# Exploring substitutions in a minibinder against a Eubacteriales transcriptional regulator

The target is a transcriptional regulator from Eubacteriales bacteria, or possibly one domain of it.

Target sequence: MAECKCISEQPRIFKKDVDLLGSDKLNKMSSVANALSDPIRLQILYLLKQHEDICTCEFQELLDLSQSKVSYHLKILLDAGLINREVIANWRHYSLIDKNILEKIEKLMS

The starting design is a three-helix minibinder of 68 residues: GISEDAKRLIKFVALVWLIAGGGDWRDPKEFEEIAKESYLFFKLQSDKYDVSFEEFKKVFRKSLEELA

Folding the sequences together gives this model.
């Protein structure tokens, strides 16, 4: 019904005319790579290495970030499989899935 | 030979795969598929390295052994 106006001088390209990258594994690998590519998220991982269990409000204070910004970064790490979340006494607590993750990241430089 | 920068990117791809999970890289049949998907991911990260799939597989396997 609605027509794309950006192609008025060229043939329309439809989904049937293209192949899409549909691998769930590529999407998962992209998610992990993205999670590791931010200095705030690396700082969160570093804090979790130092203290096995940190809650959301502690991250807000330690990083001087709003609750929404902390939650944004934690969700990315959680969805990538880099951290765990538990609810303890009505508070969300986070921990590393792989406690050696920073050592492994450092090995990338050698 | 493969540049050190290319080797570092391949090691990063291996780390990413280990975190993402989803297979037994030590099983020869599974390894081939794992390597194909990881090679595509490697090529999507950068097109400036001229690394063949066979060269990629050797460095990728070594990287998995080091990181796992």
């Amino acid at each position: 019904m609605a027509e794309c106006k950006c192609i008025s001088e060229q043939p329309r390209i439809f989904k049937k005319d293209v192949d899409l990258l549909g691998s769930d594994k590529l999407n998962k690998m992209s998610s992990v790579a993205n999670a590791l590519s931010d200095p705030i998220r690396l700082q969160i991982l570093y804090l979790l290495k130092q203290h096995e269990d940190i809650c959301t409000c502690e991250f807000q204070e330690l990083l001087d970030l709003s609750q929404s910004k902390v939650s944004y970064h934690l969700k990315i790490l959680l969805d990538a499989g880099l951290i765990n979340r538990e609810v303890i006494a009505n508070w969300r607590h986070y921990s590393l899935i792989d406690k050696n993750i920073l050592e492994k990241i450092e090995k990338l430089m050698s | 030979g493969i540049s050190e920068d290319a080797k570092r990117l391949i090691k990063f791809v291996a780390l990413v795969w280990l975190i993402a999970g989803g297979g037994d890289w030590r099983d020869p049949k599974e390894f081939e598929e794992i390597a194909k998907e990881s090679y595509l991911f490697f090529k999507l990260q950068s097109d400036k390295y001229d690394v063949s799939f066979e060269e990629f597989k050797k460095v990728f396997r070594k990287s998995l052994e080091e990181l796992a």

The site is largely helical. One stretch of the target supplies the hydrophobic residues L26, M29, V32, A33 and L36, and another supplies I101, I105 and L108, with lysines along both. Binder helix 1 reaches both stretches, helix 2 lies against the first, and the end of helix 3 meets the second.

All structures and binding outcomes here come from computation, and none has been measured. Each mutant is made from the best design so far, called the reference, and compared with it.

## F12->M + S38->L

The modelled interface after F12->M + S38->L is plausibly far less stable. In the starting design, binder F12 in helix 1 rests against target A33 and L108, while binder S38 in helix 2 only grazes target M29. The mutant cannot be placed reliably on the target, so neither substitution can be singled out.

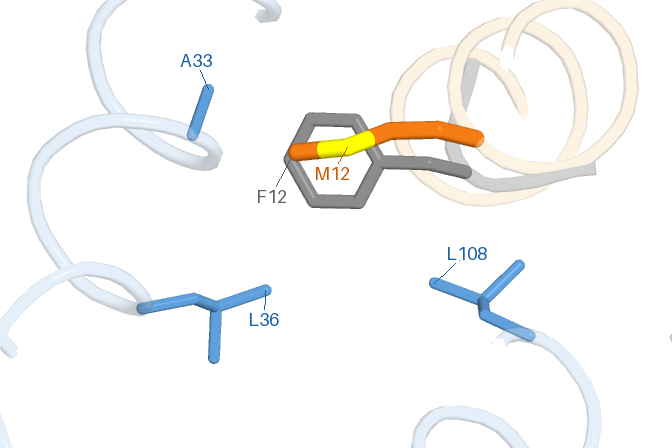
F12->M, with the old side chain in gray, the new one in orange, and target A33, L36 and L108 in blue. These views use one predicted model apiece and draw its polar contacts as dashes; only those that persist from model to model count as bonds in the text.

## F12->L

The F12->L substitution is predicted to compromise affinity severely. Leucine keeps the contact with target L108 but no longer reaches A33. Hydrophobic character alone seems insufficient here, probably because spanning this part of the site takes the larger aromatic ring.

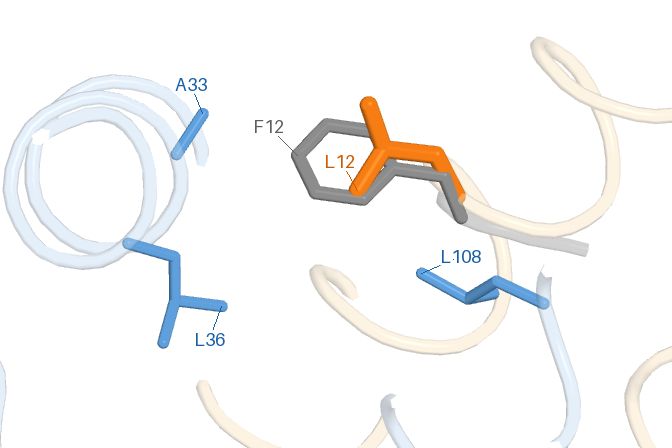
F12->L beside target A33, L36 and L108.

## V13->R + L40->A

For the V13->R + L40->A mutant, the predicted affinity declines sharply. Binder V13 sits at the edge of target M29, and binder L40 covers target L26. No dependable complex emerges for the mutant. A bulky charge in helix 1 or lost hydrophobic surface in helix 2 could each be responsible.

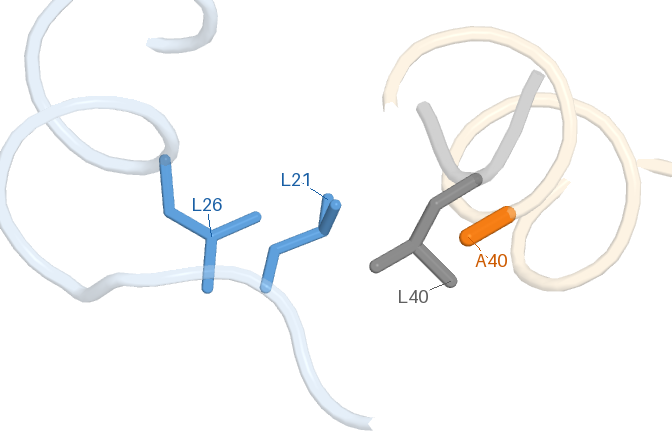
L40->A with target L21 and L26.

## I19->E

In the I19->E mutant, the computed interaction with the target is strengthened. The original isoleucine, in binder helix 1, touches target V32, L82 and I101. Glutamate gives up V32, keeps L82 and I101, and forms a salt bridge with target K104. It also lies against target D98, a like charge.

Elsewhere, hydrogen bonds appear between the backbone of binder A20 and target K25, and between binder E37 and target S23. The new polar interactions apparently outweigh any repulsion, which shows why a hydrophobic position near a lysine can be worth testing with an acid. This mutant becomes the reference.

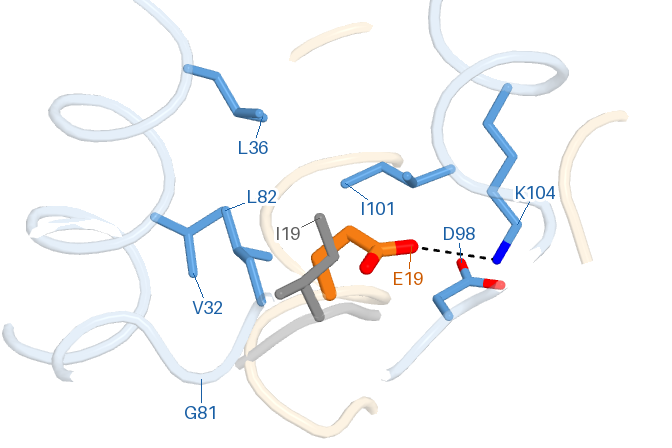
I19->E among target V32, L36, G81, L82, D98, I101 and K104.

## S38->K

After S38->K, the interface is predicted to be much less stable. The binder's serine makes only marginal contact with target M29, and the mutant has no trustworthy bound arrangement. A long, positive side chain may crowd this space or repel target K25, though the contacts do not settle the cause.

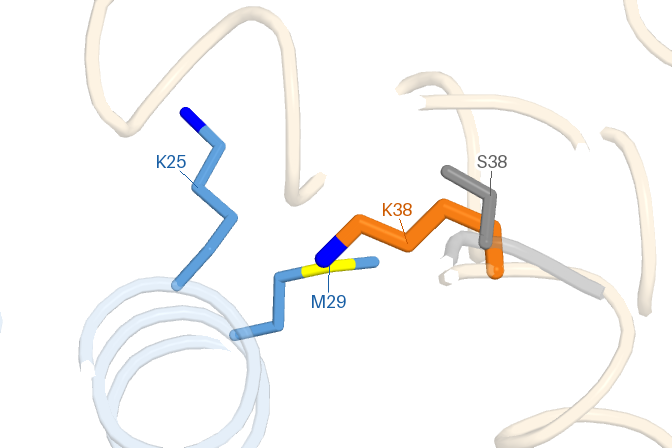
S38->K laid onto the earlier design's pose, with target K25 and M29.

## L15->R + E19->N

The L15->R + E19->N pair greatly compromises predicted affinity. In the reference, binder L15 nestles against target K104, I105 and L108, and binder E19 pairs with K104. The mutant's placement is uncertain. Chemically, it brings a positive charge to a hydrophobic patch beside a lysine while removing that lysine's acidic partner, and either change could hurt.

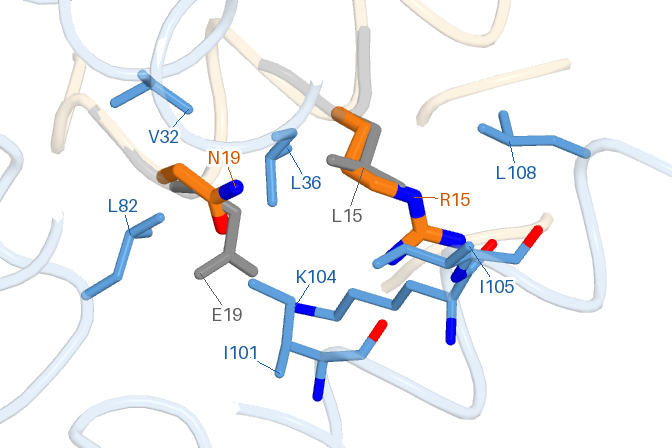
L15->R + E19->N superimposed on the earlier design's pose, with target V32, L36, L82, I101, K104, I105 and L108.

## R8->M + E37->S

For the R8->M + E37->S mutant, the computed affinity declines. In binder helix 1, methionine exchanges arginine's faint contact with target L108 for packing against M109. In helix 2, serine loses the glutamate's hydrogen bond to target S23 and its contact with K25, and only skims L26. The losses at position 37 plausibly exceed any gain at position 8, but the pair does not separate them.

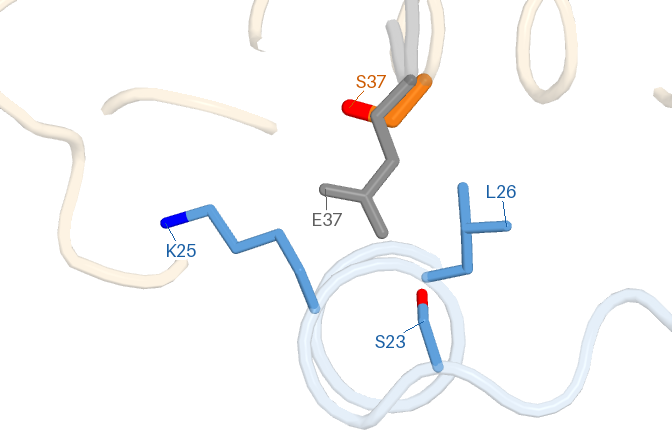
E37->S near target S23, K25 and L26.

## F41->I

In the F41->I mutant, the modelled interaction is greatly weakened. Binder F41, in helix 2, lies across target L26, M29 and S30. Isoleucine retains L26 and M29 but loses S30, suggesting that a compact, branched side chain cannot cover the same surface as a flat ring.

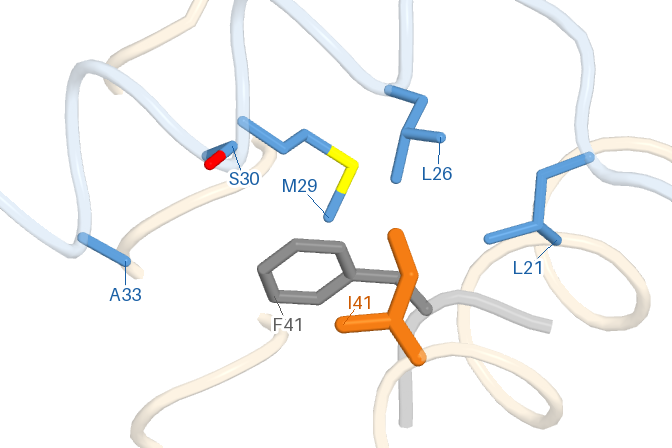
F41->I with target L21, L26, M29, S30 and A33.

## E37->L

The computed interface after E37->L is plausibly less stable. Leucine still lies against target K25 and L26, and binder F41 even gains contact with target A33, but the hydrogen bond to target S23 is gone. Since the packing survives, the glutamate's carboxylate is probably the valuable part.

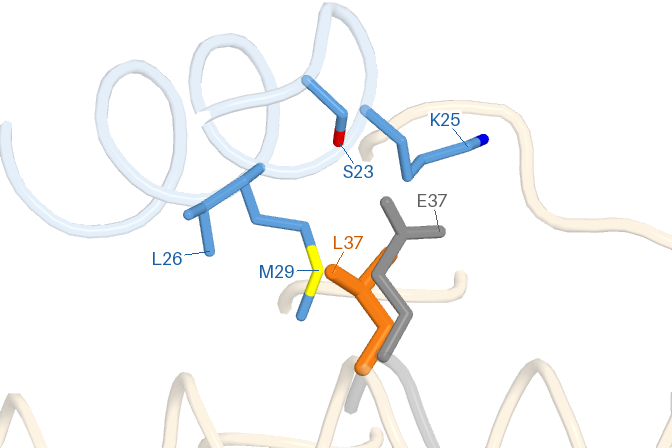
E37->L beside target S23, K25, L26 and M29.

## E66->V + L67->V

The E66->V + L67->V pair is predicted to boost affinity. At the end of binder helix 3, E66 makes a backbone hydrogen bond to target K107, and L67 leans on target K104 and K107. In the mutant, V66 trades that bond for packing against target K107 and L108, while V67 keeps both lysine contacts and adds L108.

Other contacts adjust. Binder F12 shifts from target L108 to L36, binder F41 gains target A33, and binder K11 loses its hydrogen bond to the backbone of target K107. Better hydrophobic coverage may explain the gain, although neither valine can be credited alone. Both are carried forward with E19 in the new reference.

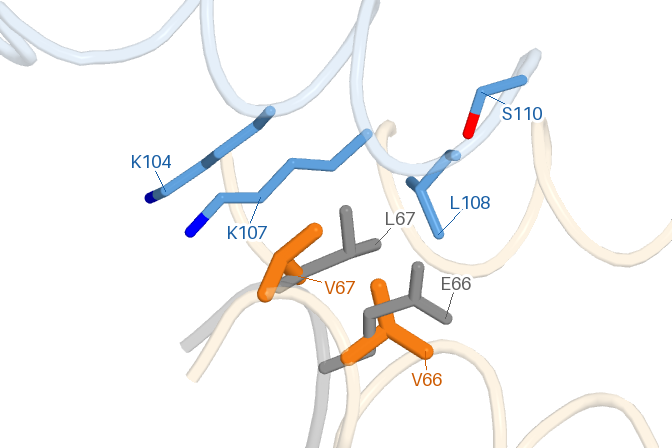
E66->V + L67->V with target K104, K107, L108 and S110.

## L15->K

For the L15->K mutant, the expected affinity falls steeply. The reference's leucine contacts target K104 and I105, whereas the lysine mutant yields no reliable binding geometry. This echoes the earlier mutant containing L15->R, now without a second substitution, and suggests that a positive charge is poorly tolerated here.

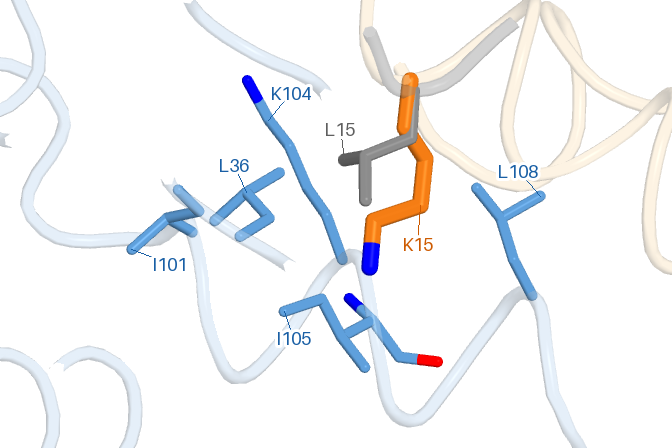
L15->K placed on the earlier design's pose, with target L36, I101, K104, I105 and L108.

## F41->V

In the F41->V mutant, the predicted interaction is much weaker. In the current reference, the ring covers target L26, M29, S30 and A33. Valine reaches only M29, and binder E37 also stops packing against target K25. As with isoleucine, the smaller side chain appears to leave the patch underfilled.

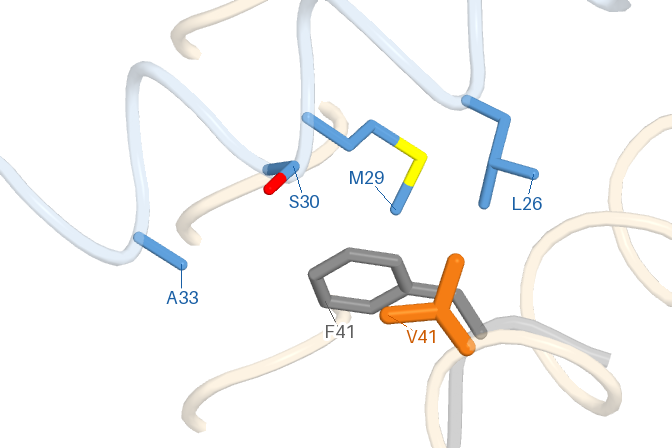
F41->V facing target L26, M29, S30 and A33.

## K11->Y + W17->F

The interface after K11->Y + W17->F is modelled as far less stable. In binder helix 1, tyrosine keeps the lysine's contact with target L108, adds K107, and hydrogen-bonds to the backbone of target K104. Phenylalanine touches target K25 and M29, as tryptophan does.

Elsewhere, binder F12 moves from target L36 back to L108, binder E37 loses target K25, and binder V67 loses target K107. These shifts do not clearly explain so large a drop, but they caution against judging a mutant by its new contacts alone.

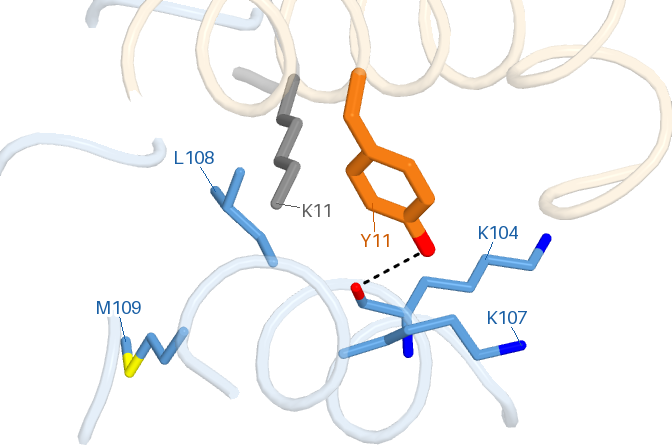
K11->Y with target K104, K107, L108 and M109.

## S63->A

The S63->A substitution is predicted to leave affinity about the same. At this position in binder helix 3, serine and alanine alike only brush target L108, so the hydroxyl seems to contribute little. The reference keeps S63.

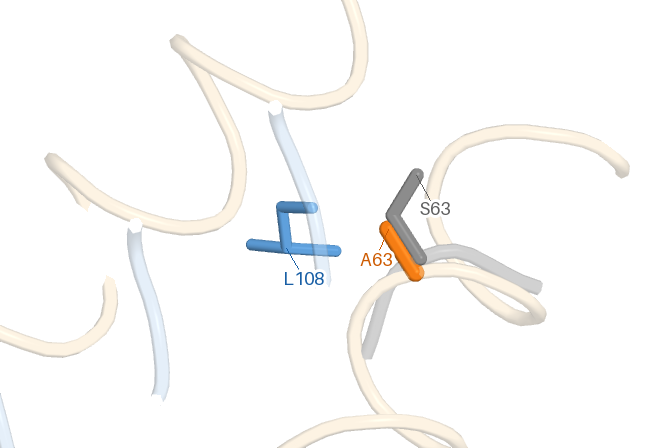
S63->A next to target L108.

## A20->N + E37->V

For the A20->N + E37->V mutant, the modelled affinity declines greatly. Binder A20 fits against target K28 and M29, with its backbone hydrogen-bonded to K25, while binder E37 bonds to target S23. The mutant gives no convincing complex. Asparagine may be too large for the alanine's space, and valine cannot supply the glutamate's hydrogen bond, so both are suspects.

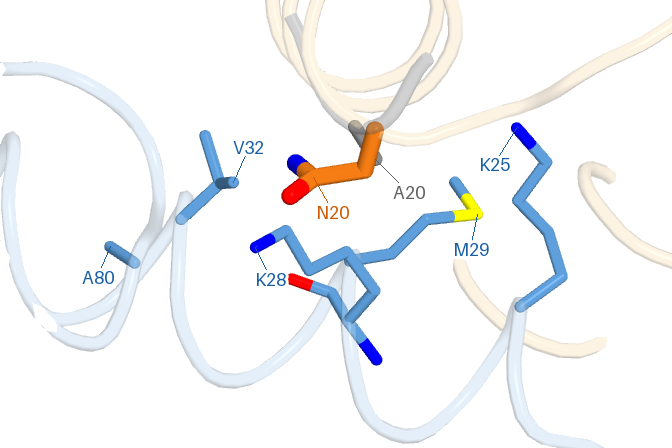
A20->N overlaid on the earlier design's pose, with target K25, K28, M29, V32 and A80.

## F41->L

In the F41->L mutant, the computed interaction is severely weakened. Leucine holds target M29 but loses L26, S30 and A33, and binder E37 loses its contact with target K25. A new hydrogen bond from binder K11 to the backbone of target L108 does not make up the difference. Isoleucine, valine and leucine all fare poorly, which points to the ring's size and shape more than to any one branching pattern.

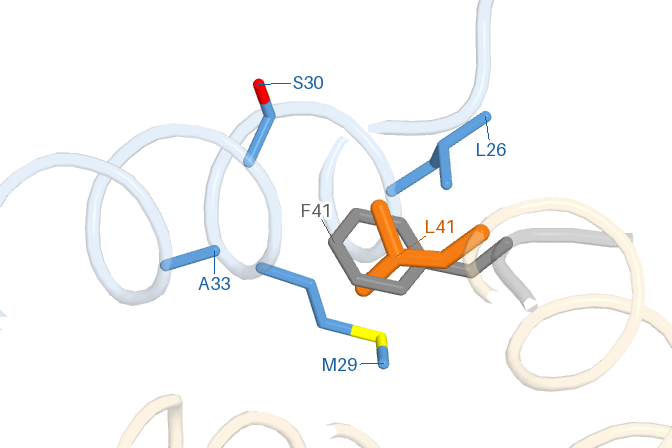
F41->L with target L26, M29, S30 and A33.

## V13->A + A20->M

The predicted interface after V13->A + A20->M is plausibly much less stable. Binder position 13 loses its slight touch on target M29. Methionine at position 20 contacts target K25, K28 and M29 but lacks the alanine's backbone hydrogen bond, and binder W17 loses its hold on K25 and M29.

Binder L15 gains target L36 and binder E37 forms a salt bridge with target K25, evidently without compensating. The longer methionine may displace the tryptophan, although V13->A could also contribute.

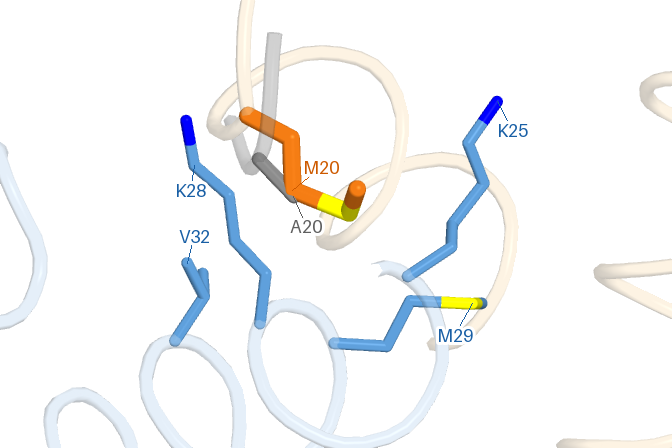
A20->M beside target K25, K28, M29 and V32.

## F12->L + A20->M

The F12->L + A20->M pair is expected to compromise affinity heavily. Leucine loses the ring's contacts with target A33 and L36 and scarcely reaches M109. With methionine against target K25, K28 and M29, binder W17 again comes away from K25 and M29. The backbone hydrogen bonds from binder positions 20 and 22 to target K25 disappear, though binder E37 gains a salt bridge to it.

F12->L is harmful alone in the starting design, so methionine's share of the loss is unclear. Still, W17 loses its contacts in both mutants containing A20->M, which supports the idea of crowding.

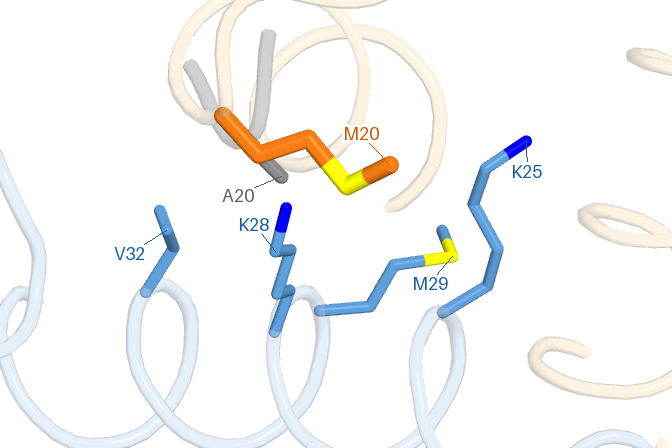
A20->M in the F12->L + A20->M mutant, with target K25, K28, M29 and V32.

## The final design

The best design carries I19->E + E66->V + L67->V. It is predicted to bind far better than the starting design, and its interface is modelled with confidence.

Final sequence: GISEDAKRLIKFVALVWLEAGGGDWRDPKEFEEIAKESYLFFKLQSDKYDVSFEEFKKVFRKSLEVVA

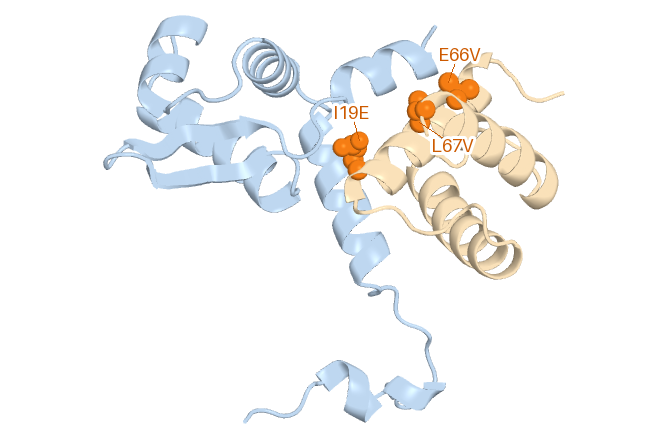
The whole final complex, with the target in pale blue, the binder in pale orange, and the side chains changed by I19->E + E66->V + L67->V as orange spheres.

## What this target wants from a binder

The predictions favor a hydrophobic center with aromatic rings at binder positions 12 and 41. F12 covers target A33 and L36, and F41 covers target L26, M29, S30 and A33. Binder L15 supplies nonpolar contact with target K104 and I105. Binder V16, W17 and A20 gather around target M29, where a small residue at position 20 appears to leave room for the tryptophan. V16 itself is untested.

Around that center, the predictions favor glutamate at binder position 19, paired with target K104, and at position 37, hydrogen-bonded to target S23. They also favor valines together at binder positions 66 and 67, against target K107 and L108.

The substitutions to avoid, by these predictions, are smaller aliphatic side chains at binder positions 12 and 41, lysine at 15 or 38, loss of the carboxylate at 37, and probably added bulk at 20.